A protein surface that mixes oily side chains with charged ones poses an awkward problem: a binder has to cover the nonpolar parts without stranding a charge or a backbone group that water once satisfied. The site considered here, on an S26 family signal peptidase from Acetobacteraceae, was of this kind, with leucines, phenylalanines and prolines lying among glutamates on helices and loops. The binder was a nanobody. All structures and binding effects described here are computed predictions, and none was measured.

Target sequence: MLTGLGLIAVPTVAGWQSRVFWNASASVPLGLYIAAPADDIALGDLVLVRPPETLAAFLGERGYLARGVPLLKHVAALPPQVVCAEGTAIIVDGGSVAHRRATDRLGRALPTWHGCHALEPGEVLLLNGGEPDSLDGRYFGPLPRTSIVARLRPVWITGRGP

Starting nanobody: QVQLQESGGGLVQPGGSLRLSCAASGTSNIGNYMGWYRQAPGKERELVASIIAEGNTNYAESVEGRFTISRDNVKNTLYLQMNSLKPEDTAMYYCRDEFPDSWGQGTQVTVSS

Predicted starting complex, target first:
């Protein structure tokens, strides 16, 4: 279990203007990533996210993410796409893209949202949809686009083997 | 322009209660990332309570168990119920909608012994 070491290593190399990251998170392939400007993001991009202060406080209080540690998520929806949360399913333009749990591993309730929302300019939905344990927009809903601080591109990632 | 207006502050004795309200213009504009902040004289503004999405709340350690944040999406209003008030709770209290980033003008809470 080296997830915490990966997060520590990322801040160490961030003295280079946060251009190179080592990711040890289970939600994203392990490896080294390079940060690029976030001026032009597209669906599927991996992005470095600074959560809004209210979300950061929640994540820190729950022990999910230390304050100041960024999130790594994929862009799952952009304006003008319609995002919905129905039961456990998260739906983008009519297609199910993720499922949410009612509780975390300690049995504490996770945030929920409901209904359908056409994303407005300045909104983004961030999901690691193939990862059932990702804490992302399936729970929090859309985030401000300004929460994205960089696009990430892999420089070297570990094999996807067993 | 998003406008937030706080109300419900005032002078109260220690152990008393107050309920702060934050009304936002527009019926659908109260966001998923709302919070109450406070600033005592000479101190930095601090997050006191937050509510994300449809009801997950977080509290500063100094107010947990005494303060309750809530929202009413029909009235487009955020609330802070403050019980068991202490002199150290004296501050200007601000409502914030973090997207788009908007602050209210503040409401003064004074707890005097």
């Amino acid at each position: 279990m080296l997830t915490g070491l990966g997060l520590i290593a990322v801040p160490t190399v961030a003295g280079w203007q946060s251009r190179v990251f080592w990711n040890a998170s289970a939600s994203v392939p392990l490896g080294l990533y390079i940060a690029a400007p976030a001026d032009d993001i597209a669906l599927g991009d991996l992005v470095l996210v600074r959560p809004p202060e209210t979300l950061a406080a929640f994540l820190g209080e729950r022990g999910y993410l230390a304050r100041g540690v960024p999130l790594l998520k994929h862009v799952a929806a952009l304006p003008p796409q319609v995002v919905c949360a129905e039961g456990t399913a998260i739906i983008v333009d009519g297609g199910s893209v993720a499922h949410r749990r009612a509780t975390d591993r300690l049995g504490r309730a996770l945030p929920t949202w409901h209904g359908c929302h056409a994303l407005e300019p300045g909104e983004v939905l961030l999901l690691n949809g193939g990862e059932p344990d990702s804490l992302d927009g399936r729970y929090f809903g859309p985030l401000p686009r300004t929460s994205i601080v960089a696009r990430l591109r892999p420089v070297w990632i570990t094999g996807r083997g067993p | 322009q998003v406008q937030l207006q706080e109300s419900g502050g005032g002078l109260v004795q220690p152990g008393g209660s107050l309920r702060l309200s934050c009304a936002a213009s527009g019926t659908s504009n109260i966001g998923n990332y709302m919070g109450w902040y406070r600033q005592a004289p000479g101190k930095e503004r601090e997050l006191v309570a937050s509510i994300i999405a449809e009801g997950n709340t977080n509290y500063a350690e100094s107010v947990e168990g005494r303060f309750t944040i809530s929202r009413d999406n029909v009235k487009n209003t955020l609330y802070l119920q403050m019980n068991s008030l202490k002199p150290e709770d004296t501050a200007m209290y601000y409502c914030r909608d973090e997207f788009p980033d908007s602050w209210g003008q503040g409401t003064q809470v004074t707890v005097s012994s």

Residues are numbered sequentially along each chain, not by an antibody scheme. Each variant was compared with its parent, the best design up to that point.

Given I52Y, the model expected diminished binding. The binder's Ile52, in CDR2, had rested against the target's Thr54, Leu55, Phe58 and Pro111. With tyrosine there was no reliable pose to inspect, but a long, flat ring with a polar tip may have fitted that largely nonpolar patch poorly.

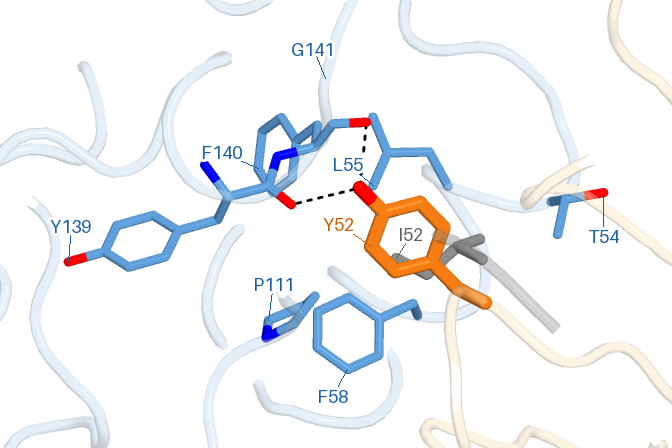
I52Y beside target Thr54, Leu55, Phe58 and Pro111, with the old side chain gray, the new one orange and target residues blue. The close-ups each come from a single predicted structure, whose polar contacts are dashed; the description keeps to bonds found in a majority of the models.

I52A likely made the nanobody a much looser binder than the parent. Again the complex could not be placed with confidence. A methyl group presumably could not fill the space isoleucine had occupied, so both substitutions pointed to a need for a particular size and shape.

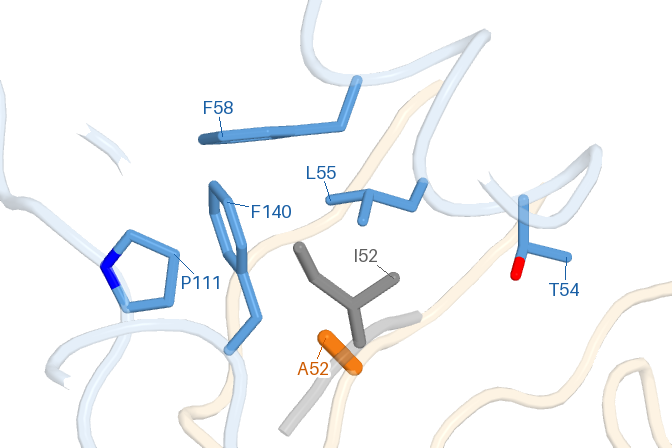
I52A laid onto the parent's pose, near target Thr54, Leu55, Phe58 and Pro111.

By the calculation, Y33I appeared to compromise binding. Tyr33, in CDR1, had touched the target's Leu55 and Leu143 and hydrogen-bonded to the backbone at Phe140 and Pro142. The variant's pose was uncertain. Isoleucine removed ring and hydroxyl together, so either might have been missed.

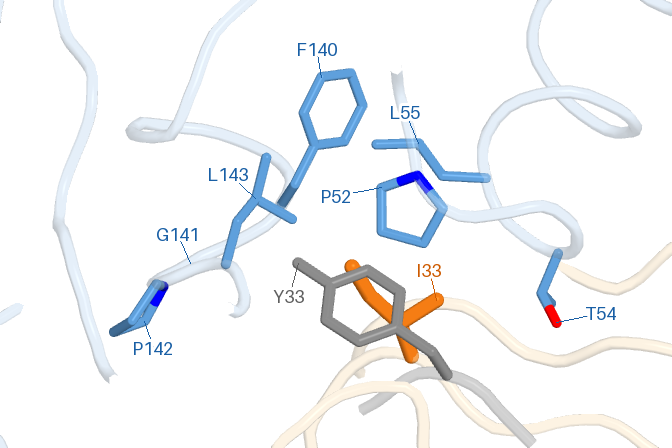
Y33I among target Leu55, Phe140, Pro142 and Leu143.

With E98L in place, the parent was predicted to be by far the better binder. Glu98, in CDR3, had lain against the target's Pro52 and Glu53, hydrogen-bonding to the backbone of Glu53 and Thr54 and to the Thr54 side chain. No dependable pose emerged for leucine, which cannot make these bonds. They were probably worth more than the cost of holding one carboxylate near another on Glu53.

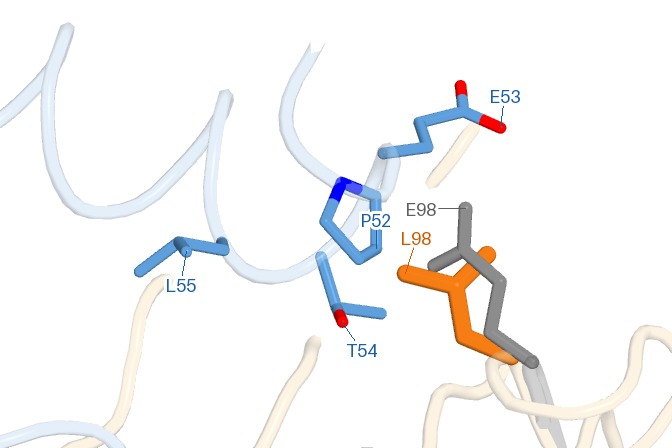
E98L laid onto the parent's pose, beside target Pro52, Glu53, Thr54 and Leu55.

For E54A, the model expected weaker binding. The binder's Glu54, in CDR2, had run along the target loop from Thr112 to His114, pairing backbones with Thr112 and hydrogen-bonding to both the backbone and ring of His114. The variant's placement was unresolved, but alanine plausibly lacked the reach and polarity to hold that loop.

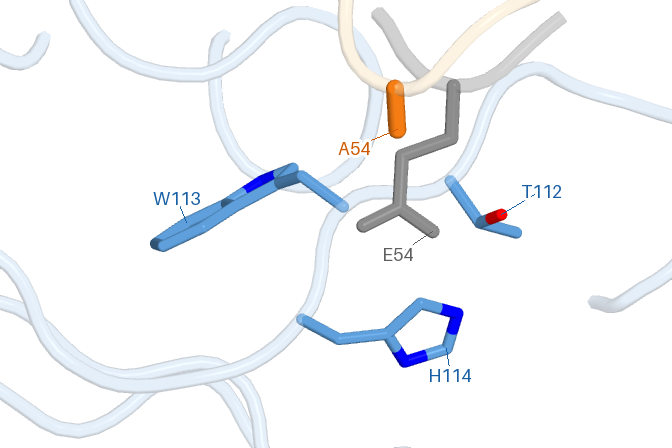
E54A next to target Thr112, Trp113 and His114.

Y33F and N58Y together likely made a far tighter binder. Phe33 gave up the hydroxyl's bonds, kept the target's Leu55 and Leu143, and added Pro52. In CDR2, Tyr58 retained the target's Ala57 and Glu61 but lost the contact Asn58 had made with Phe58. Elsewhere, the binder's Leu47 met target Thr54, and its Glu98 no longer crowded the charge of Glu53. Neither mutation could be credited alone, though the hydroxyl at 33 was evidently dispensable in this pairing. This variant became the parent.

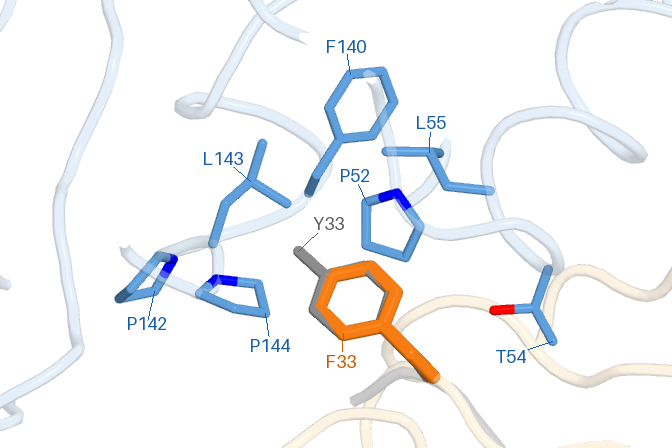
Y33F near target Pro52, Leu55, Phe140 and Leu143.

In the prediction, Y58F with F99G appeared to weaken binding. The binder's new Phe58 touched the same Ala57 and Glu61 as tyrosine had. In CDR3, Phe99 had covered the target's Gly122, Glu123 and Pro144, whereas glycine only grazed Pro144. That lost cover was the more visible explanation, but the missing hydroxyl could also have mattered.

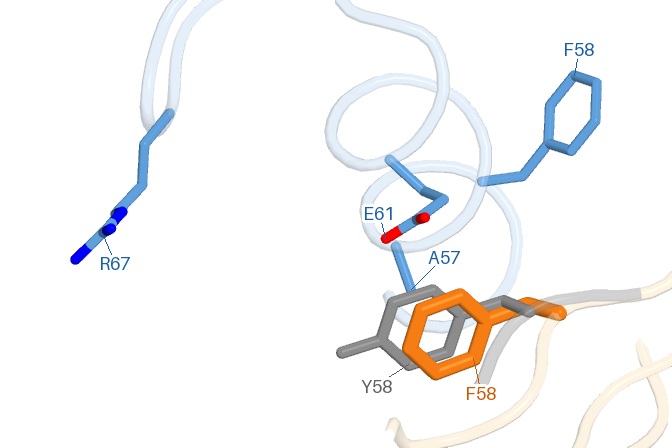
Y58F beside target Ala57, Phe58, Glu61 and Arg67.

When E54Q was introduced, the parent remained the better binder in the model. Glutamine preserved the backbone pairing with target Thr112 and the contact with Trp113, but lost the packing against Thr112 and the hydrogen bond to His114. The binder's Phe33 newly reached Pro144. Since glutamine is nearly the same shape as glutamate, the result suggested a role for the carboxylate itself.

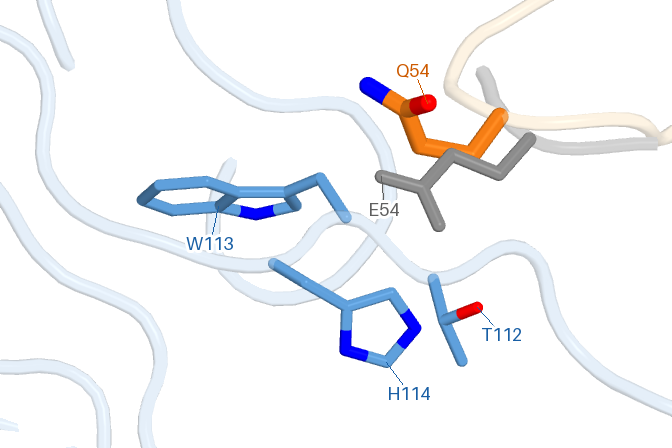
E54Q alongside target Thr112, Trp113 and His114.

Given S50Y and F99N, reduced binding was expected. In CDR2, Tyr50 kept serine's contact with target Thr54 and added packing and a backbone hydrogen bond at Phe58, while Asn99 held only Pro144 of phenylalanine's former partners. The binder's Asn32 gained a bond to the Phe140 backbone, but its Leu47 left Thr54 and its Tyr58 left Ala57. The larger ring may have displaced its neighbours, or the smaller, polar residue at 99 may have covered too little.

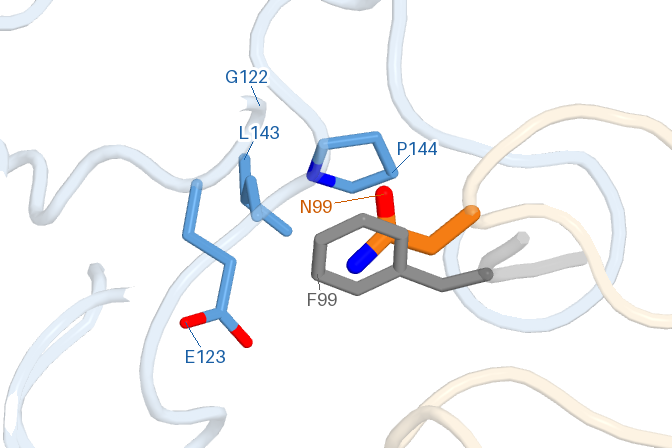
F99N near target Gly122, Glu123, Leu143 and Pro144.

E54K likely loosened binding greatly. Lysine made no lasting contact with the target, forfeiting glutamate's hold on Thr112, Trp113 and His114. The binder's Phe33 also lost Pro52, and its Glu98 again approached the like charge of Glu53. Reversing the charge cost more than neutralizing it had, consistent with a loop that preferred an acidic hydrogen-bond acceptor.

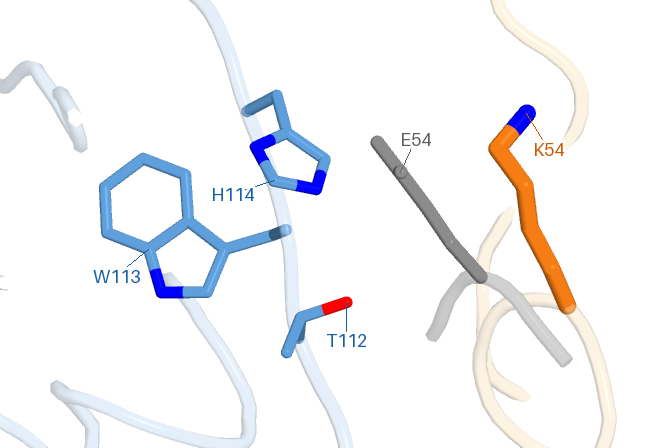
E54K with target Thr112, Trp113 and His114.

As computed, F33M with N56F appeared to compromise binding severely. Flexible Met33 merely brushed the patch around the target's Leu55 and Leu143, where the ring had sat firmly. In CDR2, Asn56 had touched the target's Phe58 and Pro111 and bonded to the Ala109 backbone. Phe56 instead met Phe58, Arg62, Ala109 and Leu110, and the binder's Glu54 lost its bond to His114. The new nonpolar contacts apparently did not repay these losses, although the blame could not be divided.

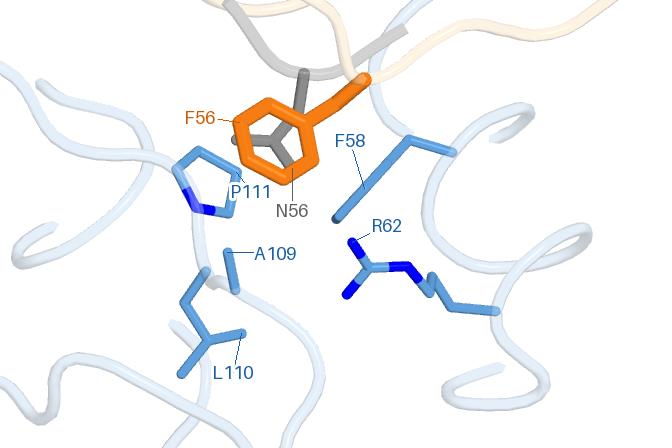
N56F among target Phe58, Arg62, Ala109, Leu110 and Pro111.

With A53V, the parent was predicted to be outperformed. Ala53, in CDR2, had only skimmed the target's Pro111, Thr112 and Tyr139. Valine settled against Pro111, Thr112, Trp113 and Phe140, so its extra methyl groups probably filled a hydrophobic gap. The binder's Phe99 also gained Pro142, while Ile52 lost Pro111 and Asn56 lost its bond to Ala109. Val53 was carried forward.

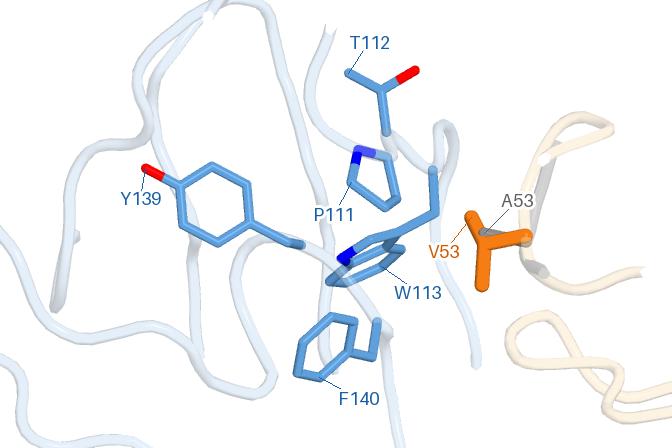
A53V near target Pro111, Thr112, Trp113, Tyr139 and Phe140.

For G35Y, the model expected sharply diminished binding. Gly35, at the end of CDR1, had been in faint contact with target Thr54, and the variant yielded no trustworthy pose. A light contact need not mean spare room: glycine may have allowed a close approach that a ring obstructed.

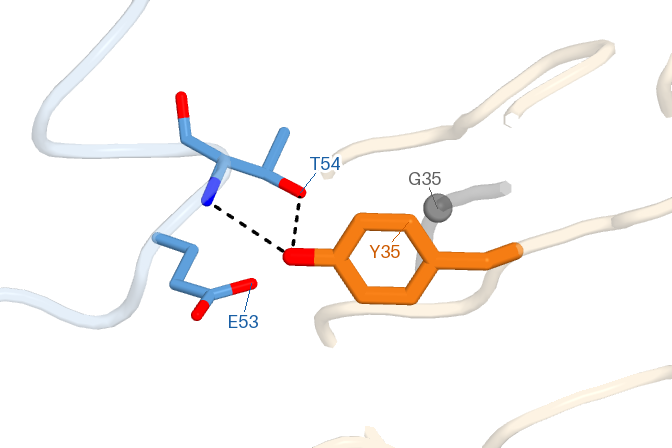
G35Y beside target Glu53 and Thr54.

F99L likely made the nanobody a tighter binder. In this parent, Phe99 touched the target's Glu123, Pro142, Leu143 and Pro144, and leucine kept all but Pro142. The contacts did not explain the gain, though a branched aliphatic group may have fitted more comfortably. This variant became the parent.

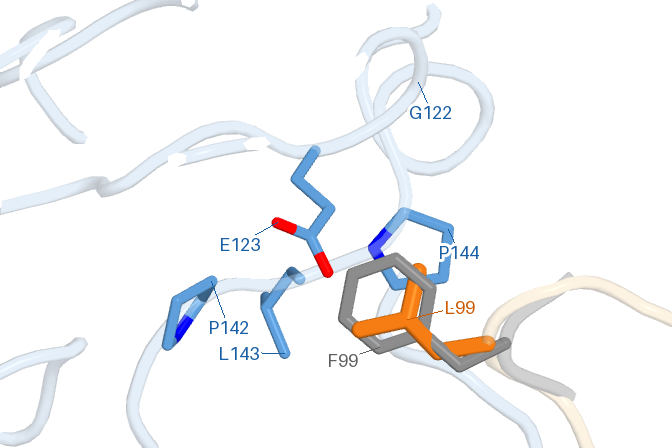
F99L near target Glu123, Pro142, Leu143 and Pro144.

By the calculation, N29Y appeared to be about neutral for binding. Neither asparagine nor tyrosine at this CDR1 position engaged the target persistently, so the ring presumably had nothing to act on. Asn29 was retained.

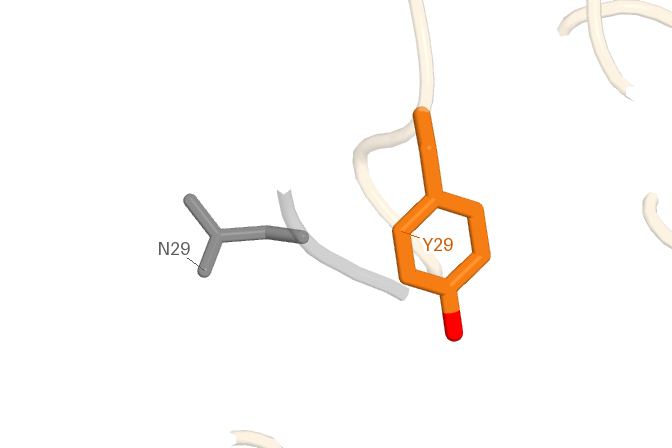
N29Y with the parent laid onto the variant's pose and no target residue near enough to draw.

Once F33E and S50T were introduced, the parent was by far the better predicted binder. Its Phe33 had rested on the target's Leu55, Phe140 and Leu143, and its Ser50 on Thr54. The variant could not be positioned reliably. Burying a carboxylate among nonpolar groups was the likelier problem, but threonine's added methyl was not tested separately.

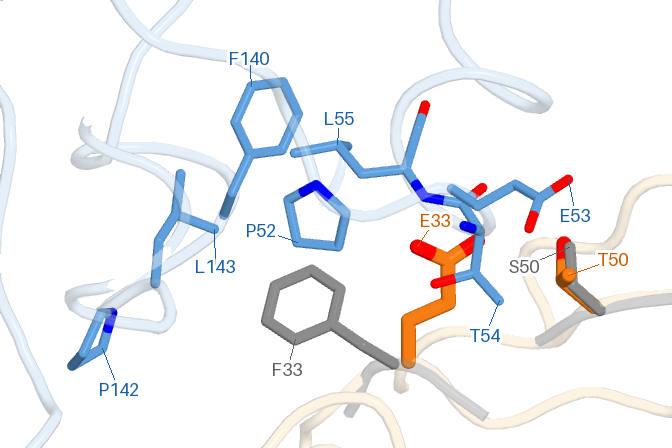
F33E and S50T laid onto the parent's pose, near target Thr54, Leu55, Phe140 and Leu143.

Given E54S and N56Y, the model expected much poorer binding. In this parent, Glu54 simply lay against target Thr112, and serine exchanged that contact for a hydrogen bond to its backbone. Tyr56 kept asparagine's partners, Phe58 and Pro111, and added Ala109 and Leu110. The contacts alone did not account for so large a decline, although it echoed the earlier variants that removed Glu54 or put a ring at 56.

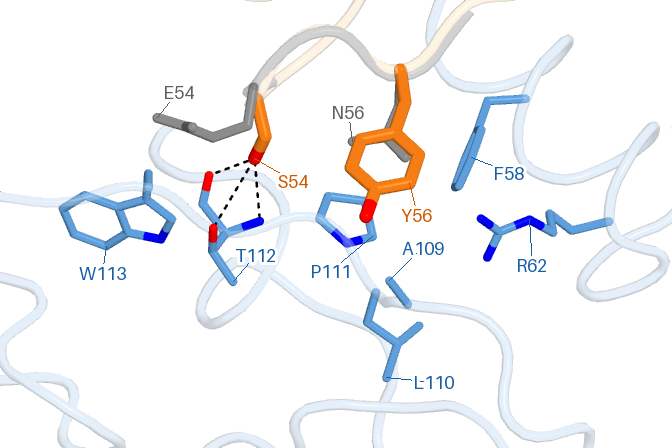
N56Y and E54S near target Phe58, Ala109, Leu110, Pro111 and Thr112.

The best design overall carried Y33F, A53V, N58Y and F99L. It had a confidently modelled interface and was predicted to bind far better than the starting nanobody.

Final nanobody: QVQLQESGGGLVQPGGSLRLSCAASGTSNIGNFMGWYRQAPGKERELVASIIVEGNTYYAESVEGRFTISRDNVKNTLYLQMNSLKPEDTAMYYCRDELPDSWGQGTQVTVSS

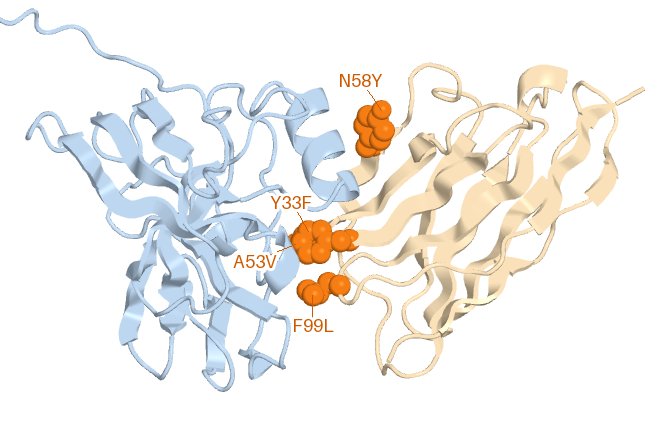
The final complex, with the target pale blue, the binder pale orange and side chains that differ from the start shown as orange spheres.

For this target, the predictions favored a closely fitted nonpolar core: binder Phe33 against Leu55, Phe140 and Leu143, Ile52 against Thr54, Leu55 and Phe58, Val53 against Pro111, Trp113 and Phe140, and Leu99 against Leu143 and Pro144. Tyr58, which arrived together with Phe33, lay on the target's Ala57 and Glu61 and in the final model hydrogen-bonded to Arg67.

Around that core they favored specific polar partners. Binder Glu98 bonded to the target's Glu53 and Thr54, while Arg96 formed a salt bridge and Tyr37 a hydrogen bond with Glu53, though these last two were never varied. Glutamate was preferred to every alternative tried at binder position 54, even though its final contact was limited to Thr112.

The predictions argued against a ring at binder position 35, alanine or tyrosine at 52, leucine at 98, isoleucine at 33 and, among the single changes at 54, especially a positive charge. With less certainty, because the mutations came in pairs, they also disfavored methionine or glutamate at 33, larger residues at 50, aromatics at 56, and glycine or asparagine at 99.